# An antibody Fv against a DUF2267 protein

## The starting interface

The starting design was an antibody Fv set against a helical surface of a DUF2267 domain-containing protein from Candidatus Saccharibacteria, possibly one domain of that protein. All structures and effects described here were computed for the modelled interface, and none was measured.

Target: MFEITDEFLKQAGFGSLPADKKEQMREDVANSVQDKITRKLLLAVGEAKLDEFMKLLDGDDVSAVLNWCANNGVNLTEIVQTSMNETMIELQKLYNDALNMMRG

Starting design: VH: EVQLVESGGGLIQPGGSLRLSCAASGLTLSFYAMSWVRQAPGKGLEWVSVLDDFGDALYAGSVKGRFTISRDNSKNTLYLQMNSLRAEDTAVYYCARDGGLWTQPVWGQGTTVTVSS VL: DIQMTQSPSSLSASVGDRVTITCRASQSTLSLLNWYQQKPGKAPKLLIYARRRAASGVPSRFSGSGSGTDFTLTISSLQPEDFATYYCQQDHLTGPLTFGPGTKVDIK

Co-folded model of the target and the binder:
Amino acid sequence: MFEITDEFLKQAGFGSLPADKKEQMREDVANSVQDKITRKLLLAVGEAKLDEFMKLLDGDDVSAVLNWCANNGVNLTEIVQTSMNETMIELQKLYNDALNMMRG
Amino acid sequence: EVQLVESGGGLIQPGGSLRLSCAASGLTLSFYAMSWVRQAPGKGLEWVSVLDDFGDALYAGSVKGRFTISRDNSKNTLYLQMNSLRAEDTAVYYCARDGGLWTQPVWGQGTTVTVSS
Amino acid sequence: DIQMTQSPSSLSASVGDRVTITCRASQSTLSLLNWYQQKPGKAPKLLIYARRRAASGVPSRFSGSGSGTDFTLTISSLQPEDFATYYCQQDHLTGPLTFGPGTKVDIK
């Protein structure tokens, strides 16, 4: 599970949300990041190794997953960072679109 | 408490058009890949279209060129514009949020489209 | 295009039986496989996602396994509420989503 910080939301323009709206947005943002990571991971791992990798994910051993990625040329750090950056861009666009709607 | 509620189904003649709506609550559609899936009477499930979180669409071959998936973020609503309808388009149409490794799919209850003379 | 088959197309079983349903894809692709349960007049209910992960609220008697082109849904001890049709569904992250034709599980 990936944790979305208040700072992340603030950087996107959503720092002033009420608590219930902030929690809903935190869930949506976390899910969006996880889905992007899923797509990039499956492509990086490839079909030949996918079953082995998914069995590791089921084991809930973060160290085993990190070691496997390192040994198999999967740059997990880059995949996570790229996914978070893409989500930040989308979130900033959502904020800017909301501002333009209020001006219209 | 995520809910997807489809509407806009009905009876239409061949060649006609309908627009289906899927109103979402408890989630923000623009963050997710969203699909339409249909089921003809007595038949299995058939994927129709997906709109991904980047706004790119894919269609089943049987509907490509006739159906258009879209969303309105201000209304948190997904749409399926169905043109040039045929009898074989008769089905219950479900709206679904696609899943991933950590994200479970979510389904609506469906709306019925009947294409008949 | 990827085609999915399911075996058997239907089966009859008693409460308490172990039930195994198989799903086969025509070729191996990058995909996540899901299993759905559907009762007449109802929307499909997710049972298993990402090949083997149980959905929220799904009893532990349901499990998924398999890889490549061959996948299995197992119900370890069939219950009265489990009489339904079961569908497998491949989520092709870069391509179309595909469903199996379904397996009907009836009371014996």
């Amino acid at each position: 599970m990936f944790e979305i910080t208040d700072e992340f939301l603030k950087q996107a323009g959503f720092g002033s949300l009420p608590a219930d709206k902030k929690e809903q947005m935190r869930e949506d943002v976390a899910n969006s990041v996880q889905d992007k990571i899923t797509r990039k991971l499956l492509l990086a791992v490839g079909e030949a190794k996918l079953d082995e990798f998914m069995k590791l994910l089921d084991g809930d051993d973060v160290s085993a997953v990190l070691n496997w990625c390192a040994n198999n040329g999967v740059n997990l750090t880059e995949i996570v960072q790229t996914s978070m950056n893409e989500t930040m861009i989308e979130l900033q666009k959502l904020y800017n679109d909301a501002l333009n709607m209020m001006r219209g | 408490e995520v809910q997807l509620v489809e509407s806009g189904g009905g009876l239409i003649q061949p060649g006609g058009s309908l627009r289906l709506s899927c109103a979402a609550s408890g989630l923000t559609l623009s963050f997710y890949a969203m699909s339409w899936v249909r089921q003809a009477p007595g038949k299995g499930l058939e994927w129709v279209s997906v709109l991904d979180d980047f706004g790119d669409a894919l269609y089943a071959g049987s509907v490509k060129g006739r159906f258009t998936i879209s969303r309105d973020n201000s209304k948190n609503t997904l749409y399926l514009q169905m043109n040039s309808l045929r009898a074989e388009d008769t089905a219950v149409y479900y709206c679904a949020r696609d899943g991933g490794l950590w994200t479970q799919p979510v389904w609506g209850q469906g709306t019925t489209v009947t294409v008949s003379s | 295009d990827i085609q999915m088959t399911q075996s058997p197309s239907s089966l009859s079983a008693s409460v308490g039986d172990r039930v195994t349903i198989t799903c086969r894809a025509s070729q191996s692709t990058l995909s996540l496989l899901n299993w759905y349960q559907q009762k007449p007049g109802k929307a499909p209910k997710l049972l298993i996602y990402a090949r083997r992960r149980a959905a929220s609220g799904v009893p532990s008697r349901f499990s998924g396994s398999g890889s490549g082109t061959d996948f299995t849904l197992t119900i370890s001890s069939l219950q009265p509420e489990d009489f339904a049709t079961y569908y497998c569904q491949q989520d092709h992250l870069t391509g179309p989503l595909t469903f199996g034709p379904g397996t009907k599980v009836d009371i014996k």

Numbering is sequential along each chain. Binder residues are labelled VH or VL, and unlabelled residues are the target's.

CDR-H1 lay against target D28 to S32 and reached L91 and L94, while CDR-H2 met K36, R39 and E90. CDR-H3 ran along Q34 to T38 and across to M54 and L57. VL leucines covered L42 and L43, and the CDR-L2 arginines paired with E47, D51 and D58. Each candidate was compared with the template, the best design up to that point.

## CDR-H1 and the light-chain contacts

VH Y32S replaced a tyrosine that packed against and hydrogen-bonded to target D28 and N31. The change was predicted to weaken binding. Serine kept no steady contact, probably because it was too short to cover the helix surface as the ring had.

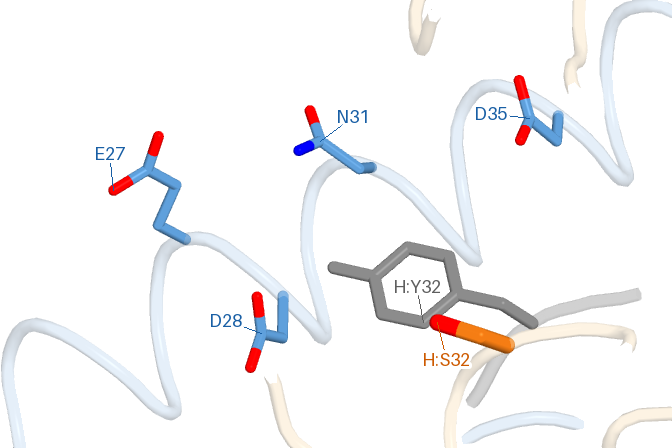
VH Y32S near target D28 and N31, with the old side chain in gray, the new one in orange and target residues in blue. These views use one predicted model apiece and draw its polar contacts as dashes; the description keeps to bonds found in a majority of the models.

VL R52 formed a salt bridge with target D51 and leaned on K55. Changing it to serine, VL R52S, left predicted binding about the same. The serine only grazed D58, so the bridge seems to have added little, perhaps because nearby K55 offset the attraction.

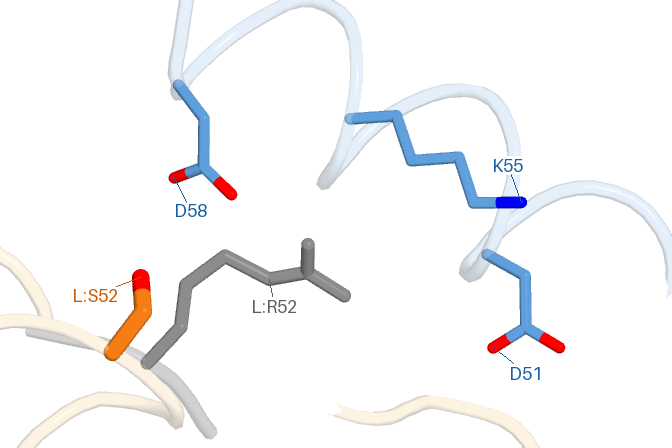
VL R52S beside target D51, K55 and D58.

The next candidate, VH F31N, removed a ring that lay against target D28, V29, S32, L91 and L94. It was expected to hurt binding severely. The complex could no longer be modelled with confidence, which leaves the new contacts unknown. A polar amide was probably a poor partner for the valine and leucines.

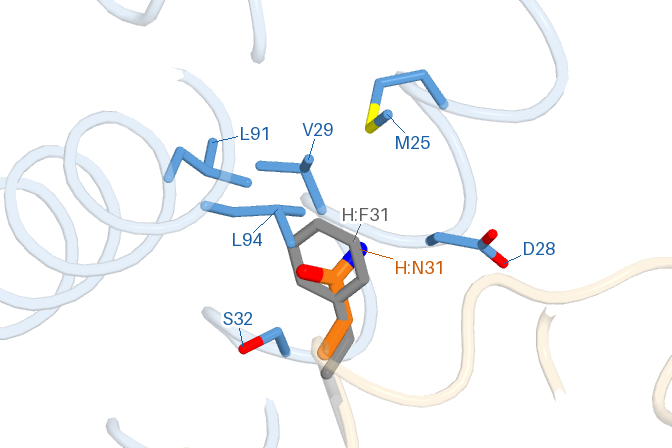
VH F31N with target D28, V29, S32, L91 and L94.

VL L93Y altered a CDR-L3 leucine that touched target R39 and L42. Predicted binding hardly moved. Tyrosine kept R39 and gave up L42, suggesting that this particular contact with L42 was dispensable.

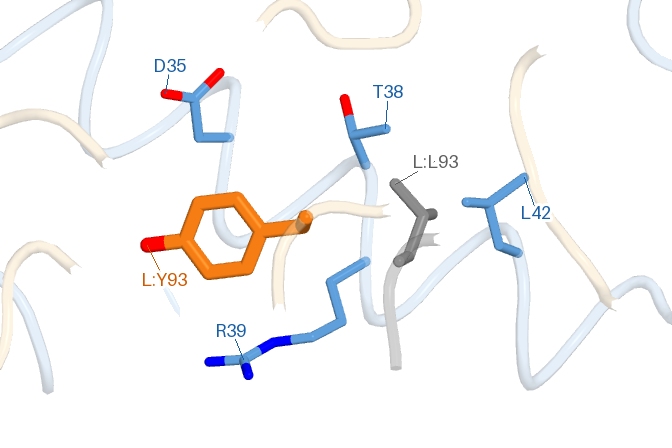
VL L93Y next to target R39 and L42.

VH F31Y added a hydroxyl to the ring lying between target V29 and the L91/L94 pair. This was predicted to impair binding. Tyrosine still reached D28, L91 and L94 but lost V29 and S32. The longer, more polar side chain probably fitted this largely nonpolar site less well.

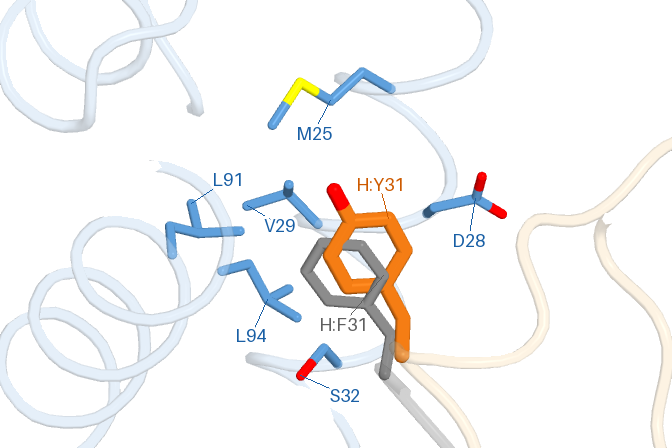
VH F31Y among target D28, V29, S32, L91 and L94.

## Around target L42 and E47

VL L30 rested on target L42, L43 and G46, and VL L30Y was expected neither to help nor to hurt. The ring kept both leucines and extended to E47 and L50, while VL R51 lost its hold on those same two residues. The gain and loss may have cancelled.

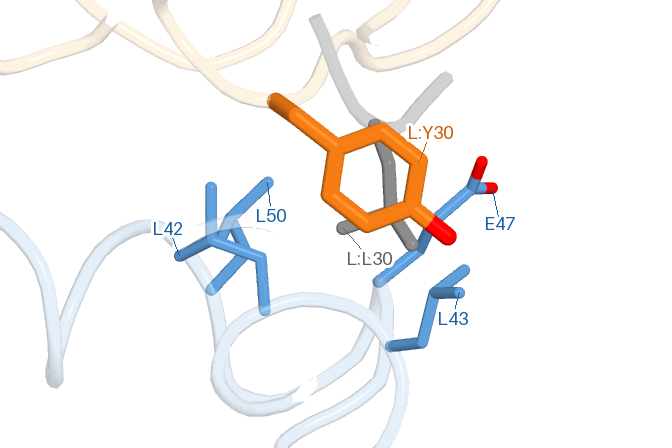
VL L30Y with target L42, L43, E47 and L50, the old binder laid onto the new pose.

In CDR-H3, VH L101W enlarged a residue that packed against target T38, M54 and L57. The prediction showed no clear difference in binding. Tryptophan added L42, L50 and F53, but VL contacts with E47, L50 and D51 dropped away. The larger ring may simply have redistributed packing between the chains.

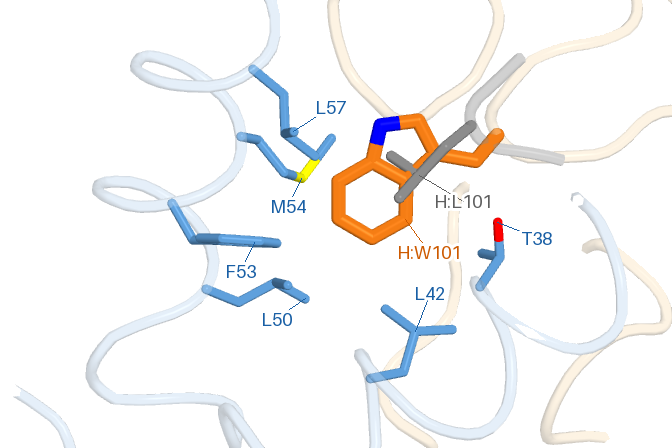
VH L101W against target T38, L42, L50, F53, M54 and L57.

VL S28A removed a hydroxyl from a serine that hydrogen-bonded to target E47. Binding was predicted to stay level. Alanine made no lasting contact, but the backbone of VL G68 bonded to E47, which apparently could accept other partners.

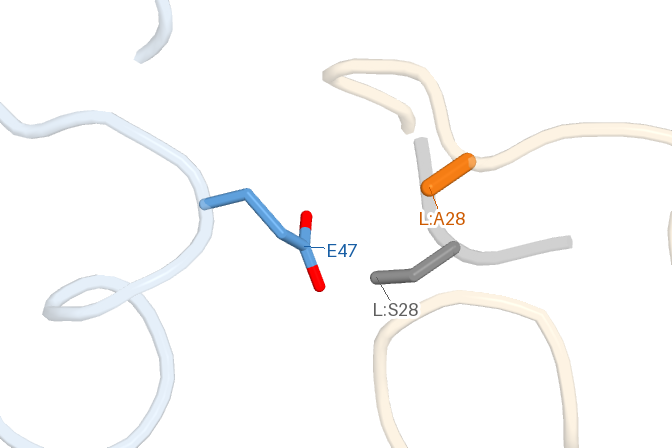
VL S28A near target E47.

VL L32W put tryptophan in place of a leucine touching target L42 and M54. This too was neutral for predicted binding. The new ring touched only L42, and E47 traded its salt bridge with VL R51 for a backbone hydrogen bond from VL T29. The extra bulk seemed to rearrange contacts without improving the fit. None of the candidates so far had displaced the starting design as template.

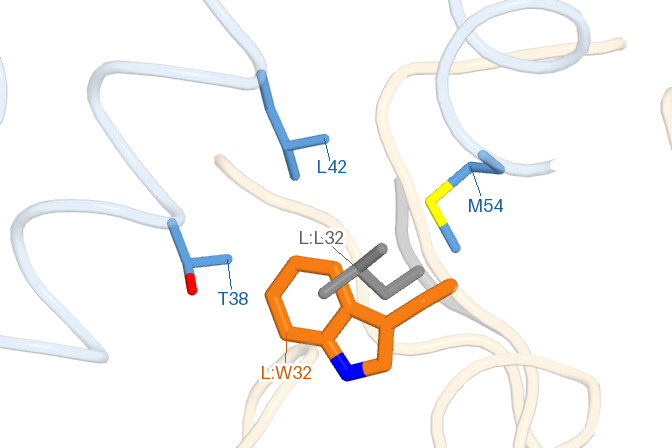
VL L32W beside target T38, L42 and M54.

## The heavy chain along target Q24 to R39

VH F31L exchanged the ring that contacted target D28, V29, S32, L91 and L94 for a branched aliphatic side chain. The change was predicted to strengthen binding, and this candidate became the template. Leucine packed against D28 and L91, and its backbone hydrogen-bonded to S32. Nearby, VH D53 settled against E90 and VH N73 against L94. Taken with the asparagine and tyrosine results, this suggests that a compact hydrophobic residue let the neighboring loops sit closer.

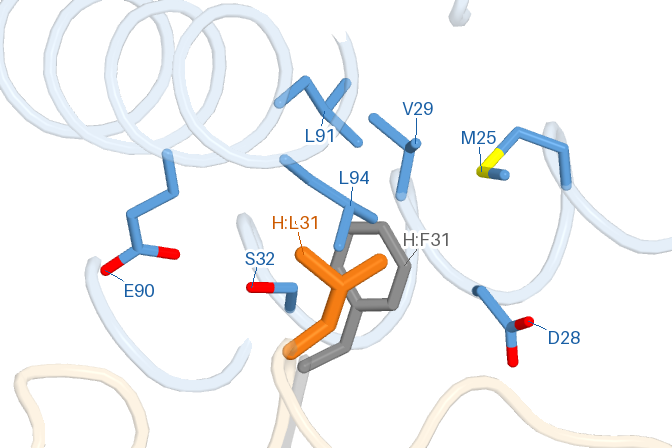
VH F31L with target D28, V29, S32, E90, L91 and L94.

On the new template, VH T103 touched target N31 and D35 and hydrogen-bonded to the latter. VH T103D made no appreciable difference to predicted binding and was not kept. Aspartate only brushed N31. Losing the bond and bringing a negative charge near D35 might have been costly, and the contacts do not explain why it was not.

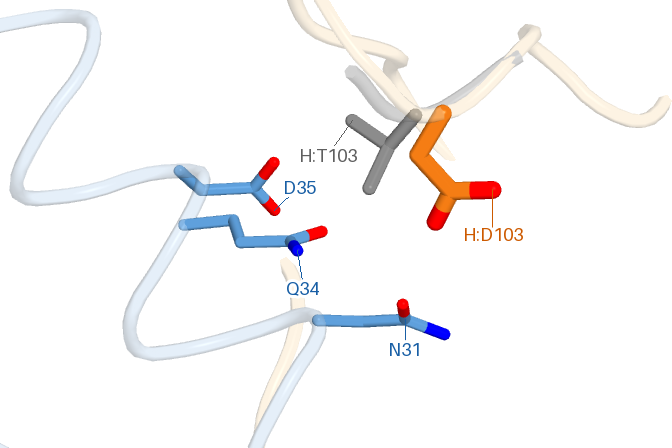
VH T103D near target N31, Q34 and D35.

VH G100I added a side chain where glycine had scarcely reached target D35 and T38. It was expected to help binding and was carried forward with VH F31L as the template. Isoleucine packed against D35, T38 and R39, probably filling empty space along their nonpolar portions. That appears to have outweighed the loss of the salt bridge from VH D53 to R39 and a backbone hydrogen bond from VH L101 to T38.

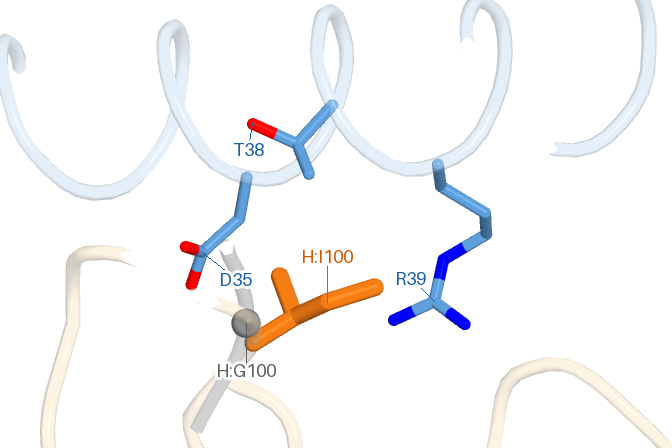
VH G100I against target D35, T38 and R39.

VH Y32F removed only the hydroxyl from the tyrosine that packed on and bonded to target D28 and N31. Predicted binding held steady, and the template stayed as it was. Phenylalanine covered D28, N31 and S32. Since serine had fared worse here, the ring probably mattered more than the hydrogen bonds.

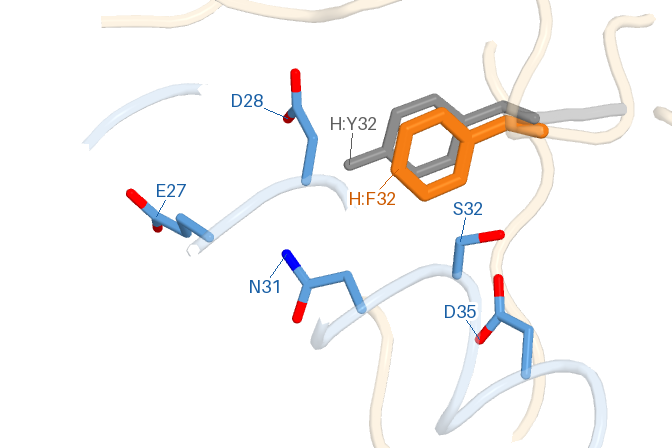
VH Y32F beside target D28, N31 and S32.

VH A33 had no steady target contact. With VH A33Y, binding was expected to remain much the same, and the change was not retained. Tyrosine reached R39, but VH F54 left K36 and VH T103 left N31, possibly offsetting the gain.

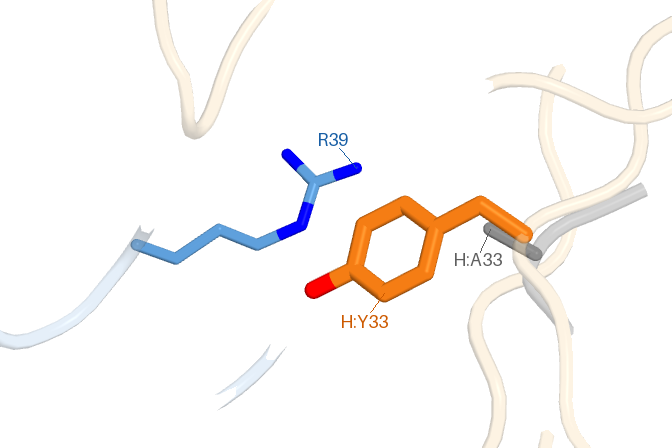
VH A33Y near target R39.

VH G26D placed a charge at a position that only skimmed target Q24. It was predicted neither to improve nor to impair binding. Aspartate was just as loosely engaged, probably because it lay at the rim of the interface.

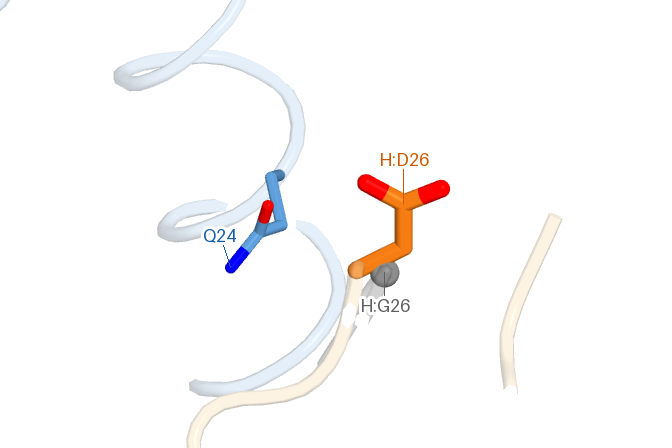
VH G26D near target Q24.

## The resulting design

The best design carried VH F31L/G100I, with VL unchanged. Its interface was modelled with confidence, and it was predicted to bind far better than the starting design.

Final design: VH: EVQLVESGGGLIQPGGSLRLSCAASGLTLSLYAMSWVRQAPGKGLEWVSVLDDFGDALYAGSVKGRFTISRDNSKNTLYLQMNSLRAEDTAVYYCARDGILWTQPVWGQGTTVTVSS VL: DIQMTQSPSSLSASVGDRVTITCRASQSTLSLLNWYQQKPGKAPKLLIYARRRAASGVPSRFSGSGSGTDFTLTISSLQPEDFATYYCQQDHLTGPLTFGPGTKVDIK

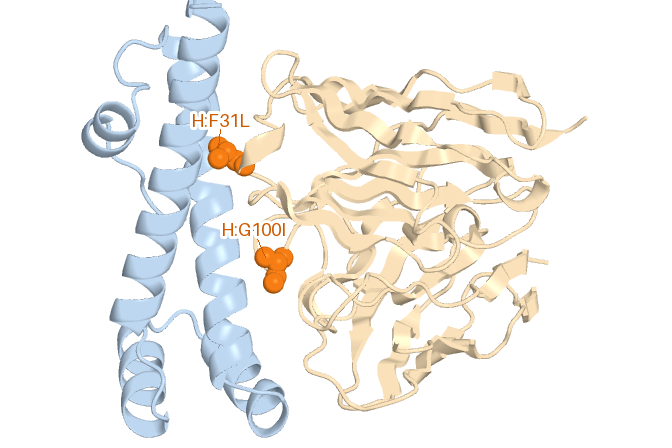
The whole final complex, with the target in pale blue, the binder in pale orange and side chains that differ from the start as orange spheres.

## What the target wants

The predictions favored well-fitted heavy-chain packing along target D28 to R39. That meant a compact hydrophobic residue such as leucine at VH 31, facing V29 and L91, and an aromatic ring at VH 32, over D28 and N31. At VH 100, isoleucine suited the space beside D35, T38 and R39. The changes to avoid were asparagine or tyrosine at VH 31 and serine at VH 32.

In the final model, VH D53 and VH F54 also engaged K36, VH W102 lay on Q34, T38 and L57, and VL R51 and VL R53 paired with D51 and D58. None of these binder positions was varied, so their importance is uncertain. Larger aromatics around L42 brought no predicted gain, and the polar contacts from VL S28, VL R52 and VH T103 each appeared dispensable.